Scientist: The binder covers a mostly helical face of a TusA family sulfurtransferase from Polymorphobacter, where hydrophobic side chains lie among arginines and a glutamate.

The target sequence is: MTGPTLIDARGLRCPWPVLRLARALRDGASVELLSDDPAAAGEVAAFAAGRGLKIIASESAAGSMRFVVGG

The starting design, a 77-residue minibinder, is: SLKNKVKKIIKKNYKKFIRILKKQYEKYKNKSSLAVANILFKIKIARKATRNLLKMADESPEEALRSLEELKEFLGV

A model of the two together, with the target as the first chain:
């Protein structure tokens, strides 16, 4: 049994974090995404809404953001 | 030059992406709010990604082409 797939997208400008998130969700049930682009939160939210997915966790610390998406 | 050829490819693909996505929007408007939200999100992504791809092509045309394929996969076009 494995936890969510981790996608470290820090250093990537939007929209690349969301594209990597989308790819990873095709391969698994849930994804943990790391991003340091301040626009990522809005893009992740819009992506999840358009796909009927849930943002299970959303955290910010030290200029970095962490999202868990699935559902 | 290679970067100029790659930029032309990126711009040509962008025009195709937008044309297809707008047709999908017209087809599904007033039918499914979820489908419309997904299509509108894809249009926004296509615009943002294309700006980034053009900048990326200045630094690495080969990486820009690989990233363009990621965009095509995401858009489903």
């Amino acid at each position: 049994m494995t936890g969510p797939t981790l996608i470290d997208a820090r250093g990537l400008r939007c929209p690349w974090p969301v594209l990597r998130l989308a790819r990873a969700l095709r391969d698994g049930a849930s994804v943990e995404l790391l991003s340091d682009d301040p626009a990522a939160a809005g893009e992740v939210a819009a992506f999840a809404a358009g796909r009927g997915l849930k943002i299970i966790a959303s955290e910010s610390a030290a200029g970095s953001m962490r999202f868990v998406v699935g559902g | 030059s290679l970067k100029n050829k790659v930029k032309k490819i990126i711009k040509k693909n962008y025009k195709k992406f937008i044309r297809i996505l707008k047709k999908q929007y017209e087809k599904y408007k007033n039918k499914s709010s979820l489908a419309v939200a997904n299509i509108l999100f894809k249009i926004k992504i296509a615009r943002k990604a294309t700006r980034n791809l053009l900048k990326m092509a200045d630094e690495s045309p080969e990486e820009a082409l690989r990233s363009l394929e990621e965009l095509k996969e995401f858009l489903g076009v």

How do they meet?

Colleague: The structures are computed, and every effect on binding is a judgment from a predicted interface, not a measurement. The binder's second helix runs from target Gly50, past Phe47 and Glu43, to Pro15 and Trp16. Its third helix lies against target Trp16, Leu19, Ala22, Phe47 and several arginines.

Scientist: The first step mutates the binder's third helix with E70D/L71D. What happens?

Colleague: It ranks far lower than the parent, our best design so far. Binder Glu70 pairs with target Arg20 and Leu71 rests on target Leu19, but the variant cannot be placed reliably. Shortening one side chain and putting a charge against leucine could both hurt.

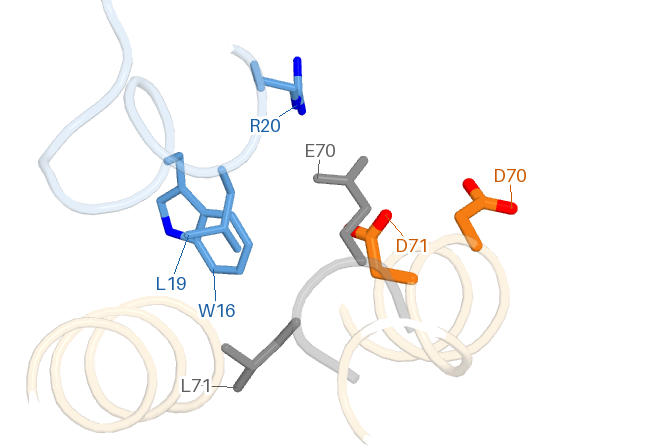
E70D/L71D laid onto the parent's pose near target Trp16, Leu19 and Arg20, with old side chains gray, new ones orange and target residues blue. These views use one predicted model apiece and draw its polar contacts as dashes; only those that persist from model to model count as bonds in the text.

Scientist: What about F41I/L71I?

Colleague: Predicted affinity is much lower. Phe41, on the binder's second helix, lies against target Val18, Glu43, Ala46 and Phe47, whereas isoleucine finds no lasting contact. Ile71 still reaches target Leu19 and adds Trp16, so the missing ring is the likelier problem.

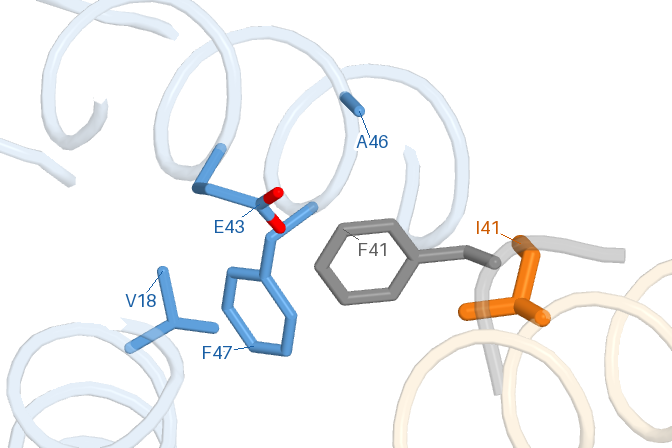
F41I with target Val18, Glu43, Ala46 and Phe47.

Scientist: And L34N/E70Y/F74M?

Colleague: The calculation strongly disfavors it and leaves the binding mode uncertain. The mutations replace binder Leu34 on target Gly50, the acid facing target Arg20, and the third-helix ring on target Leu19, Ala22 and Phe47. Their effects cannot be separated.

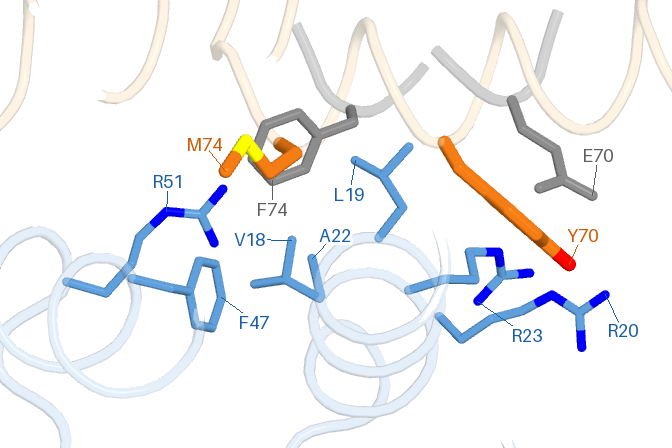
F74M and E70Y near target Leu19, Arg20, Ala22 and Phe47.

Scientist: How does I45Y/S67V/L71F fare?

Colleague: It ranks far lower, with no dependable docking. In the parent, Ile45 touches target Pro15, Ser67 touches target Trp16, and Leu71 touches target Leu19. All the replacements are bulkier, so crowding is plausible.

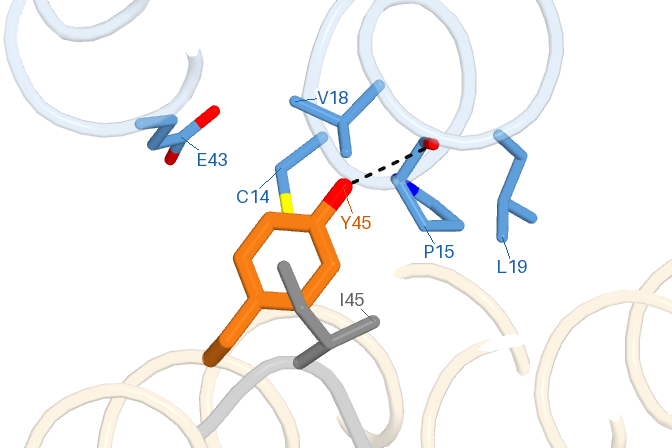
I45Y near target Pro15, Val18 and Leu19.

Scientist: What does K16I/N52S/E73D do?

Colleague: Predicted affinity is higher, and this becomes the parent. Binder Ser52 keeps asparagine's hydrogen bond to target Trp16 and also nestles against it, as does binder Met56. The smaller side chain may allow a closer approach. Binder Asp73 keeps the salt bridge to target Arg26 but loses Arg23, while binder Lys44 gains one to target Glu43. Position 16, on the binder's first helix, stays off the interface. No mutation can be credited alone.

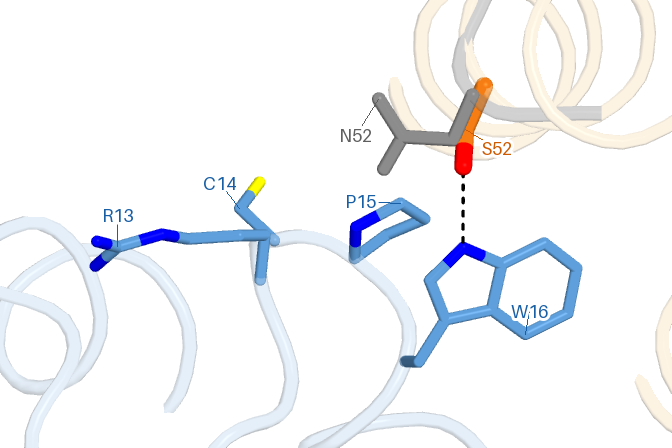
N52S beside target Cys14, Pro15 and Trp16.

Scientist: What comes of K48L/A49V, in the second helix?

Colleague: This pair is strongly disfavored. Leucine still touches target Pro15 but cannot make lysine's salt bridge to Glu43. Val49 extends from target Trp16 to Pro15 and Leu19, while binder Leu71 loses Leu19, perhaps displaced by the added bulk.

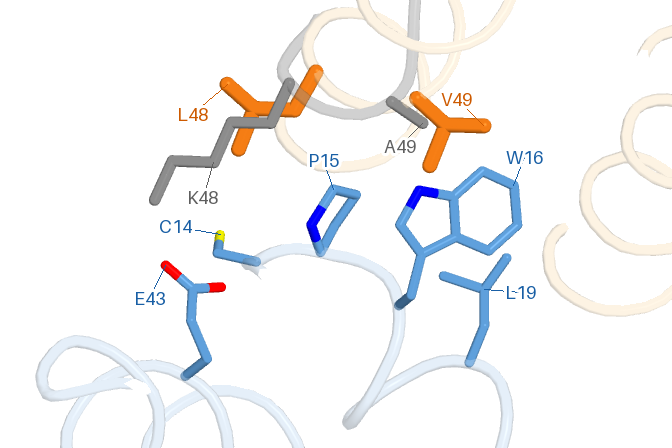
K48L/A49V with target Pro15, Trp16, Leu19 and Glu43.

Scientist: And Q24R/N38Y/K55E?

Colleague: It ranks higher, so all three carry forward. On the second helix, Tyr38 trades asparagine's hydrogen bond to target Arg51 for broad contact with Phe47, Gly50 and Arg51. Binder Glu55 forms a salt bridge with target Arg13, which lysine could not. Either may help, even though binder Lys44 loses its bridge. Position 24, on the first helix, has no persistent contact before or after.

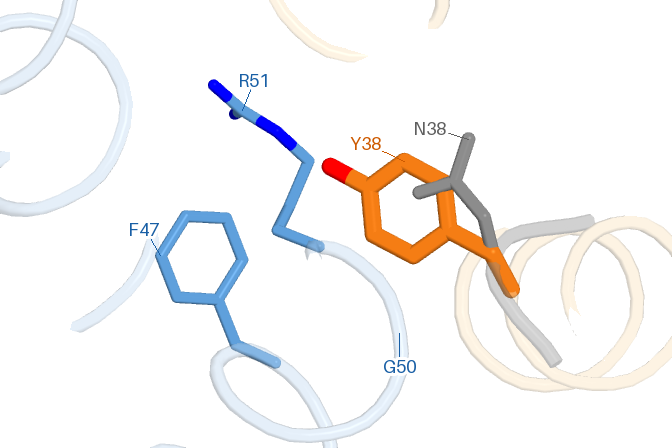
N38Y with target Phe47, Gly50 and Arg51.

Scientist: Where does I45M/E55M/F74Y land?

Colleague: Far below the parent. Binder Met45 shifts from target Pro15 to Leu19, which binder Leu71 loses. Met55 gives up the bridge to target Arg13. Tyr74 holds target Leu19 and Ala22 but loses Phe47, possibly because its hydroxyl suits that nonpolar site poorly.

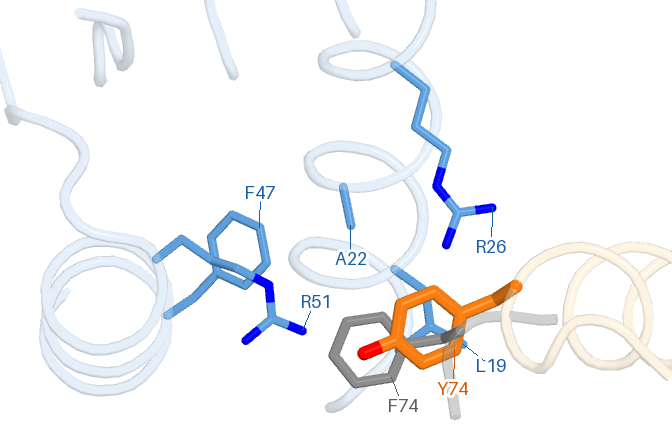
F74Y with target Leu19, Ala22 and Phe47.

Scientist: What about Y38L/F74M?

Colleague: Predicted affinity is much lower. Binder Leu38 keeps none of tyrosine's contacts, and Met74 retains only target Leu19. Both positions lose target Phe47, suggesting that the rings cover it better than these aliphatic chains.

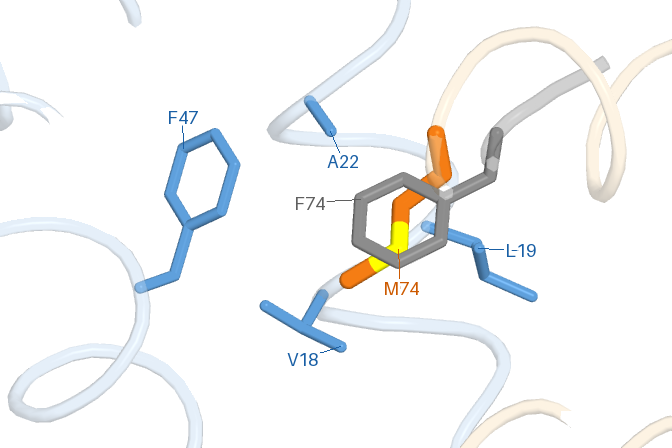
F74M with target Leu19, Ala22 and Phe47.

Scientist: How about Y14A/Y38D/S67N?

Colleague: The calculation puts it far lower. Binder Asp38 forms a salt bridge with target Arg51, but the ring's packing disappears and binder Lys42 comes close to that same arginine, a likely repulsion. Asn67 stays on target Trp16 and adds a hydrogen bond to Arg20. Binder position 14 is off the interface. The new polar contacts apparently cannot offset the losses.

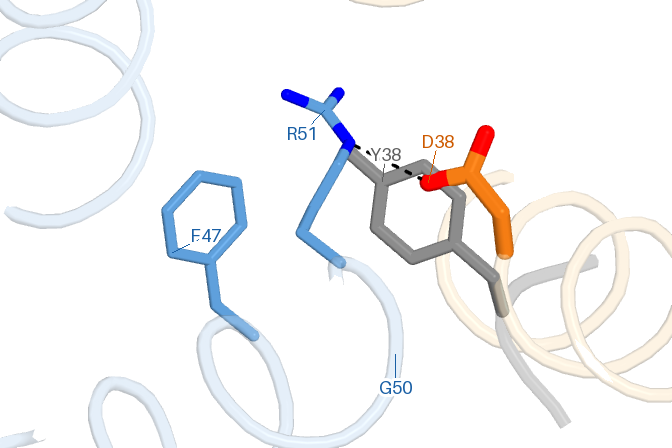
Y38D with target Phe47, Gly50 and Arg51.

Scientist: And K48M/L53M/L71Y?

Colleague: That ranks far lower. Met48 touches target Cys14 and Pro15 but forfeits the Glu43 salt bridge. Met53 stays on target Trp16, as leucine does, while Tyr71 leaves target Leu19 for Trp16. The lost charge pair and the moved hydrophobic contact are both suspects.

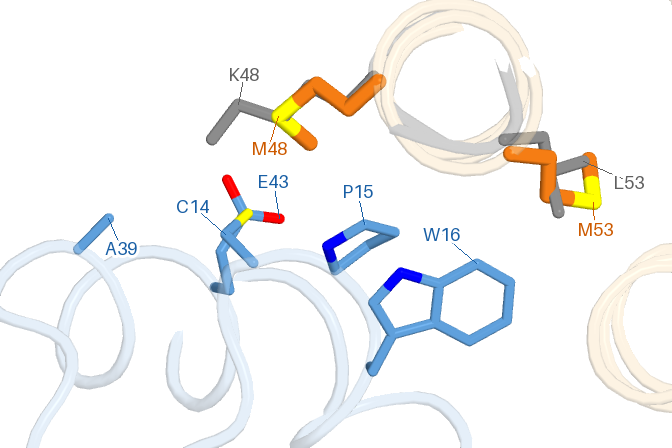
K48M and L53M with target Pro15, Trp16 and Glu43.

Scientist: What does L34F/E70K/F74H give?

Colleague: Much lower predicted affinity, with the complex too uncertain to read. From the parent's geometry, lysine would face target Arg20 with a like charge, histidine would bring polarity to target Leu19 and Phe47, and phenylalanine would add bulk by target Gly50.

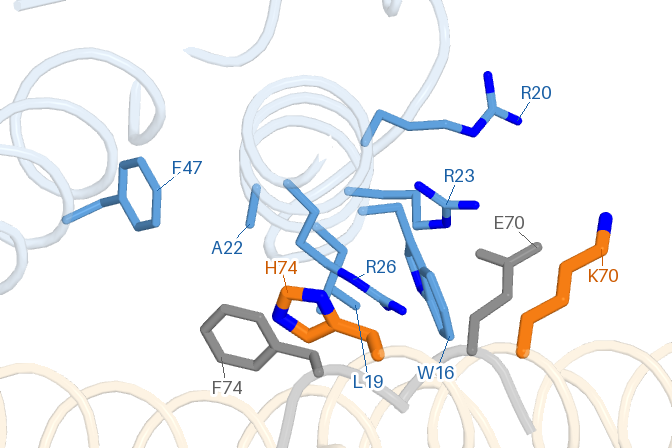
F74H and E70K near target Leu19, Arg20 and Phe47.

Scientist: And Y38W/K48E/F74R?

Colleague: It is heavily disfavored, and no trustworthy arrangement emerges. Besides enlarging the ring by target Gly50, it would point an acid at target Glu43 and put a charge into the hydrophobic site of binder Phe74.

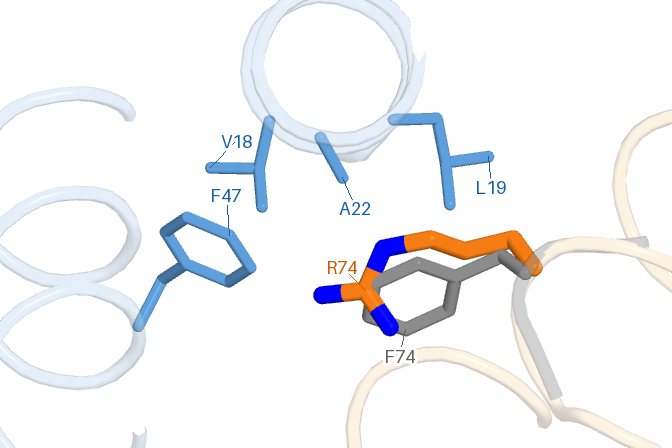
F74R near target Leu19, Ala22 and Phe47.

Scientist: How does Y38L/F41E/F74M compare?

Colleague: It ranks far lower, and its placement is unresolved. All the binder rings around target Phe47 are gone. Y38L/F74M already fares poorly, so the glutamate's own cost is unknown.

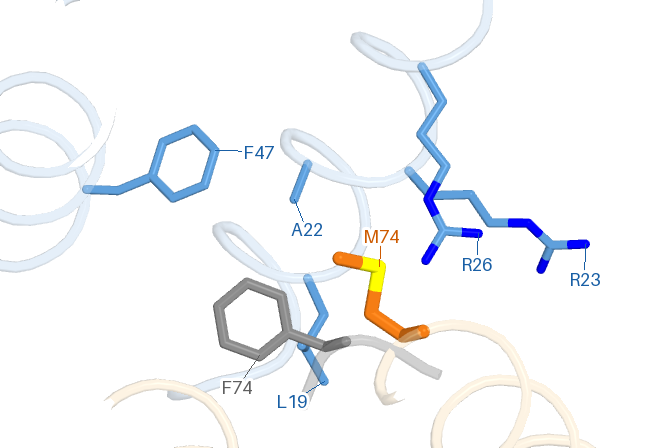
F74M near target Leu19, Ala22 and Phe47.

Scientist: What about Y38W/F41L/M56F?

Colleague: Predicted affinity is far lower. Yet each new side chain keeps its predecessor's partners: Trp38 has target Phe47, Gly50 and Arg51, Leu41 has Ala46 and Phe47, and Phe56 has Trp16. Binder Leu34 loses target Gly50, but the contacts do not really explain the drop.

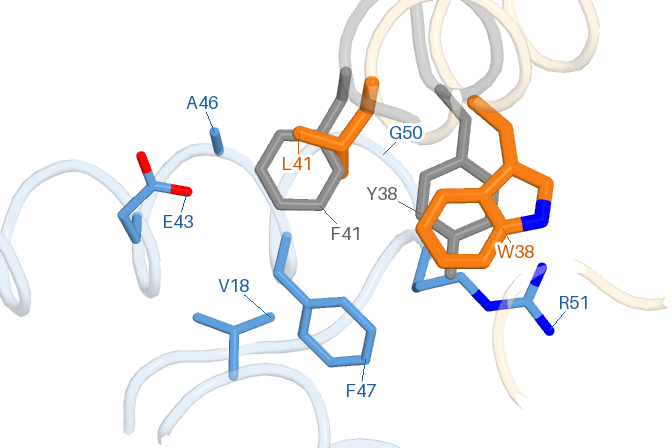
Y38W and F41L with target Ala46, Phe47, Gly50 and Arg51.

Scientist: And I45V/S67N?

Colleague: The calculation favors it, making it the new parent. The smaller Val45 still touches target Pro15. Asn67 keeps target Trp16 and adds a hydrogen bond to Arg20, while binder Glu70 gains target Leu19 and a salt bridge to Arg23. The third helix may sit more snugly, though binder Leu34 and Tyr38 lose target Gly50 and Phe47, respectively. S67N also appears in the disfavored Y14A/Y38D/S67N, so its companions matter.

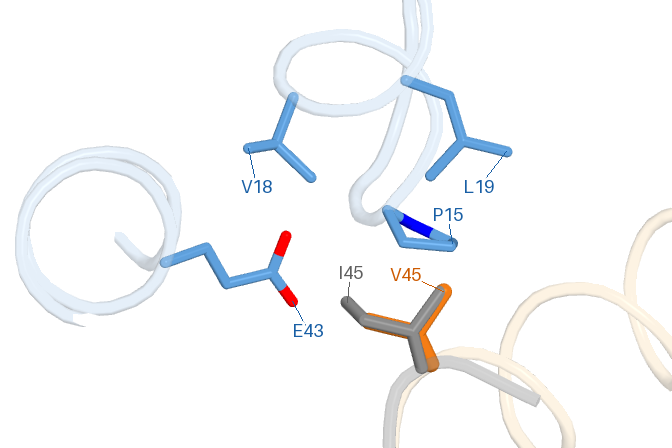
I45V with target Pro15, Val18 and Leu19.

Scientist: What happens with L34G/K48Y/F74M?

Colleague: It ranks lower. Binder Leu34 only grazes target Ala49 by now, so glycine removes little contact. Met74 keeps phenylalanine's partners this time and adds a backbone hydrogen bond with target Arg51. Tyr48 touches target Cys14 and Pro15 but lacks the Glu43 salt bridge, a plausible cost.

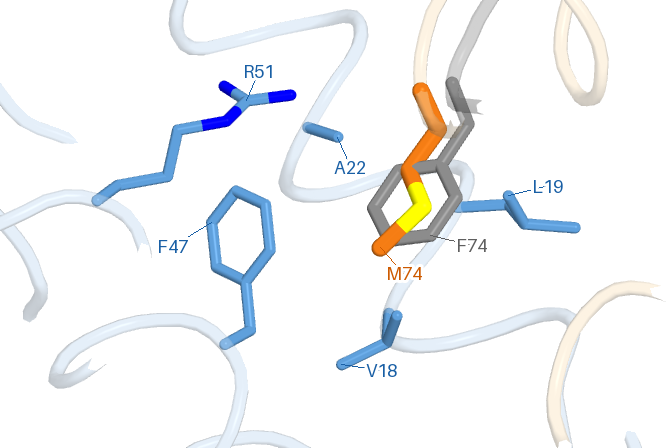
F74M with target Leu19, Ala22, Phe47 and Arg51.

Scientist: And A49R/E70R?

Colleague: Predicted affinity is much lower, without a credible docked structure. Binder Ala49 tucks against target Pro15 and Trp16, where arginine probably lacks room. Arg70 would turn attraction to target Arg20 and Arg23 into repulsion.

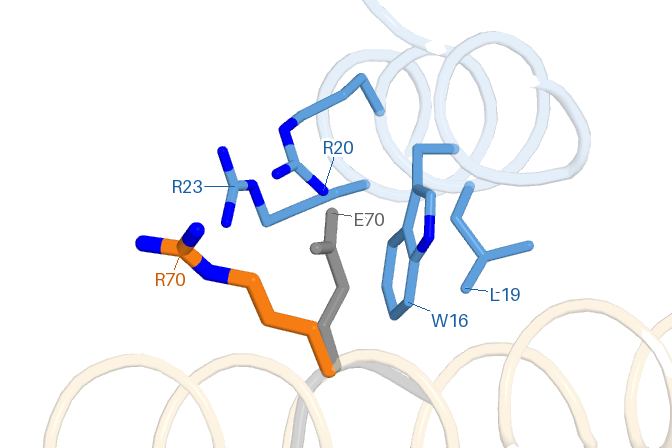
E70R laid onto the parent's pose near target Leu19, Arg20 and Arg23.

Scientist: What does Y38N/E70L do?

Colleague: It ranks lower than the parent. Binder Asn38 only brushes target Gly50, where tyrosine covers Gly50 and Arg51. Leu70 touches target Trp16, Leu19 and Arg23 but makes no salt bridges, and binder Asn67 loses its hydrogen bond to Arg20. Hydrophobic contact seems not to repay these losses.

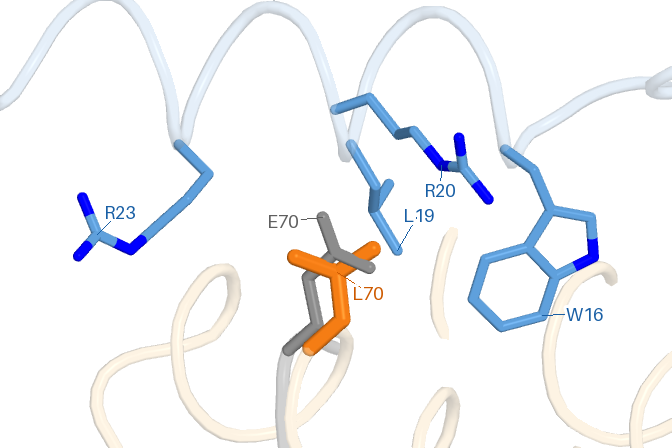
E70L with target Trp16, Leu19, Arg20 and Arg23.

Scientist: Which design is best overall?

Colleague: The one carrying K16I/Q24R/N38Y/I45V/N52S/K55E/S67N/E73D. It ranks far higher than the start, and its interface is predicted with confidence.

Its sequence is: SLKNKVKKIIKKNYKIFIRILKKRYEKYKNKSSLAVAYILFKIKVARKATRSLLEMADESPEEALRNLEELKDFLGV

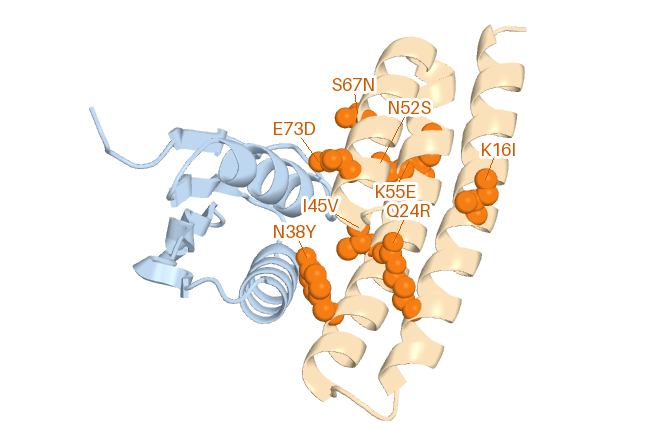
The whole final complex, with the target pale blue, the binder pale orange and side chains that differ from the start as orange spheres.

Scientist: So what does this target want from a binder?

Colleague: The predictions favor a hydrophobic center with matched charges around it, though mutations always come in groups, so each preference is an inference. The center uses binder Phe41 and Phe74 against target Phe47, Leu71 against target Leu19, and Tyr38 over target Gly50 and Arg51. Around target Pro15 and Trp16, compact side chains are favored at binder positions 45, 49 and 52, namely valine, alanine and a hydrogen-bonding serine, with Leu53 and Met56 also covering the tryptophan.

At the edges, the calculation favors binder Lys48 opposite target Glu43, Glu70 opposite target Arg20 and Arg23, Asp73 opposite target Arg26, and Asn67 hydrogen bonding to Arg20. It argues against removing or reversing those charges, adding bulk beside Pro15, putting charge into the hydrophobic center, or exchanging the central rings and Leu71, even for similar side chains.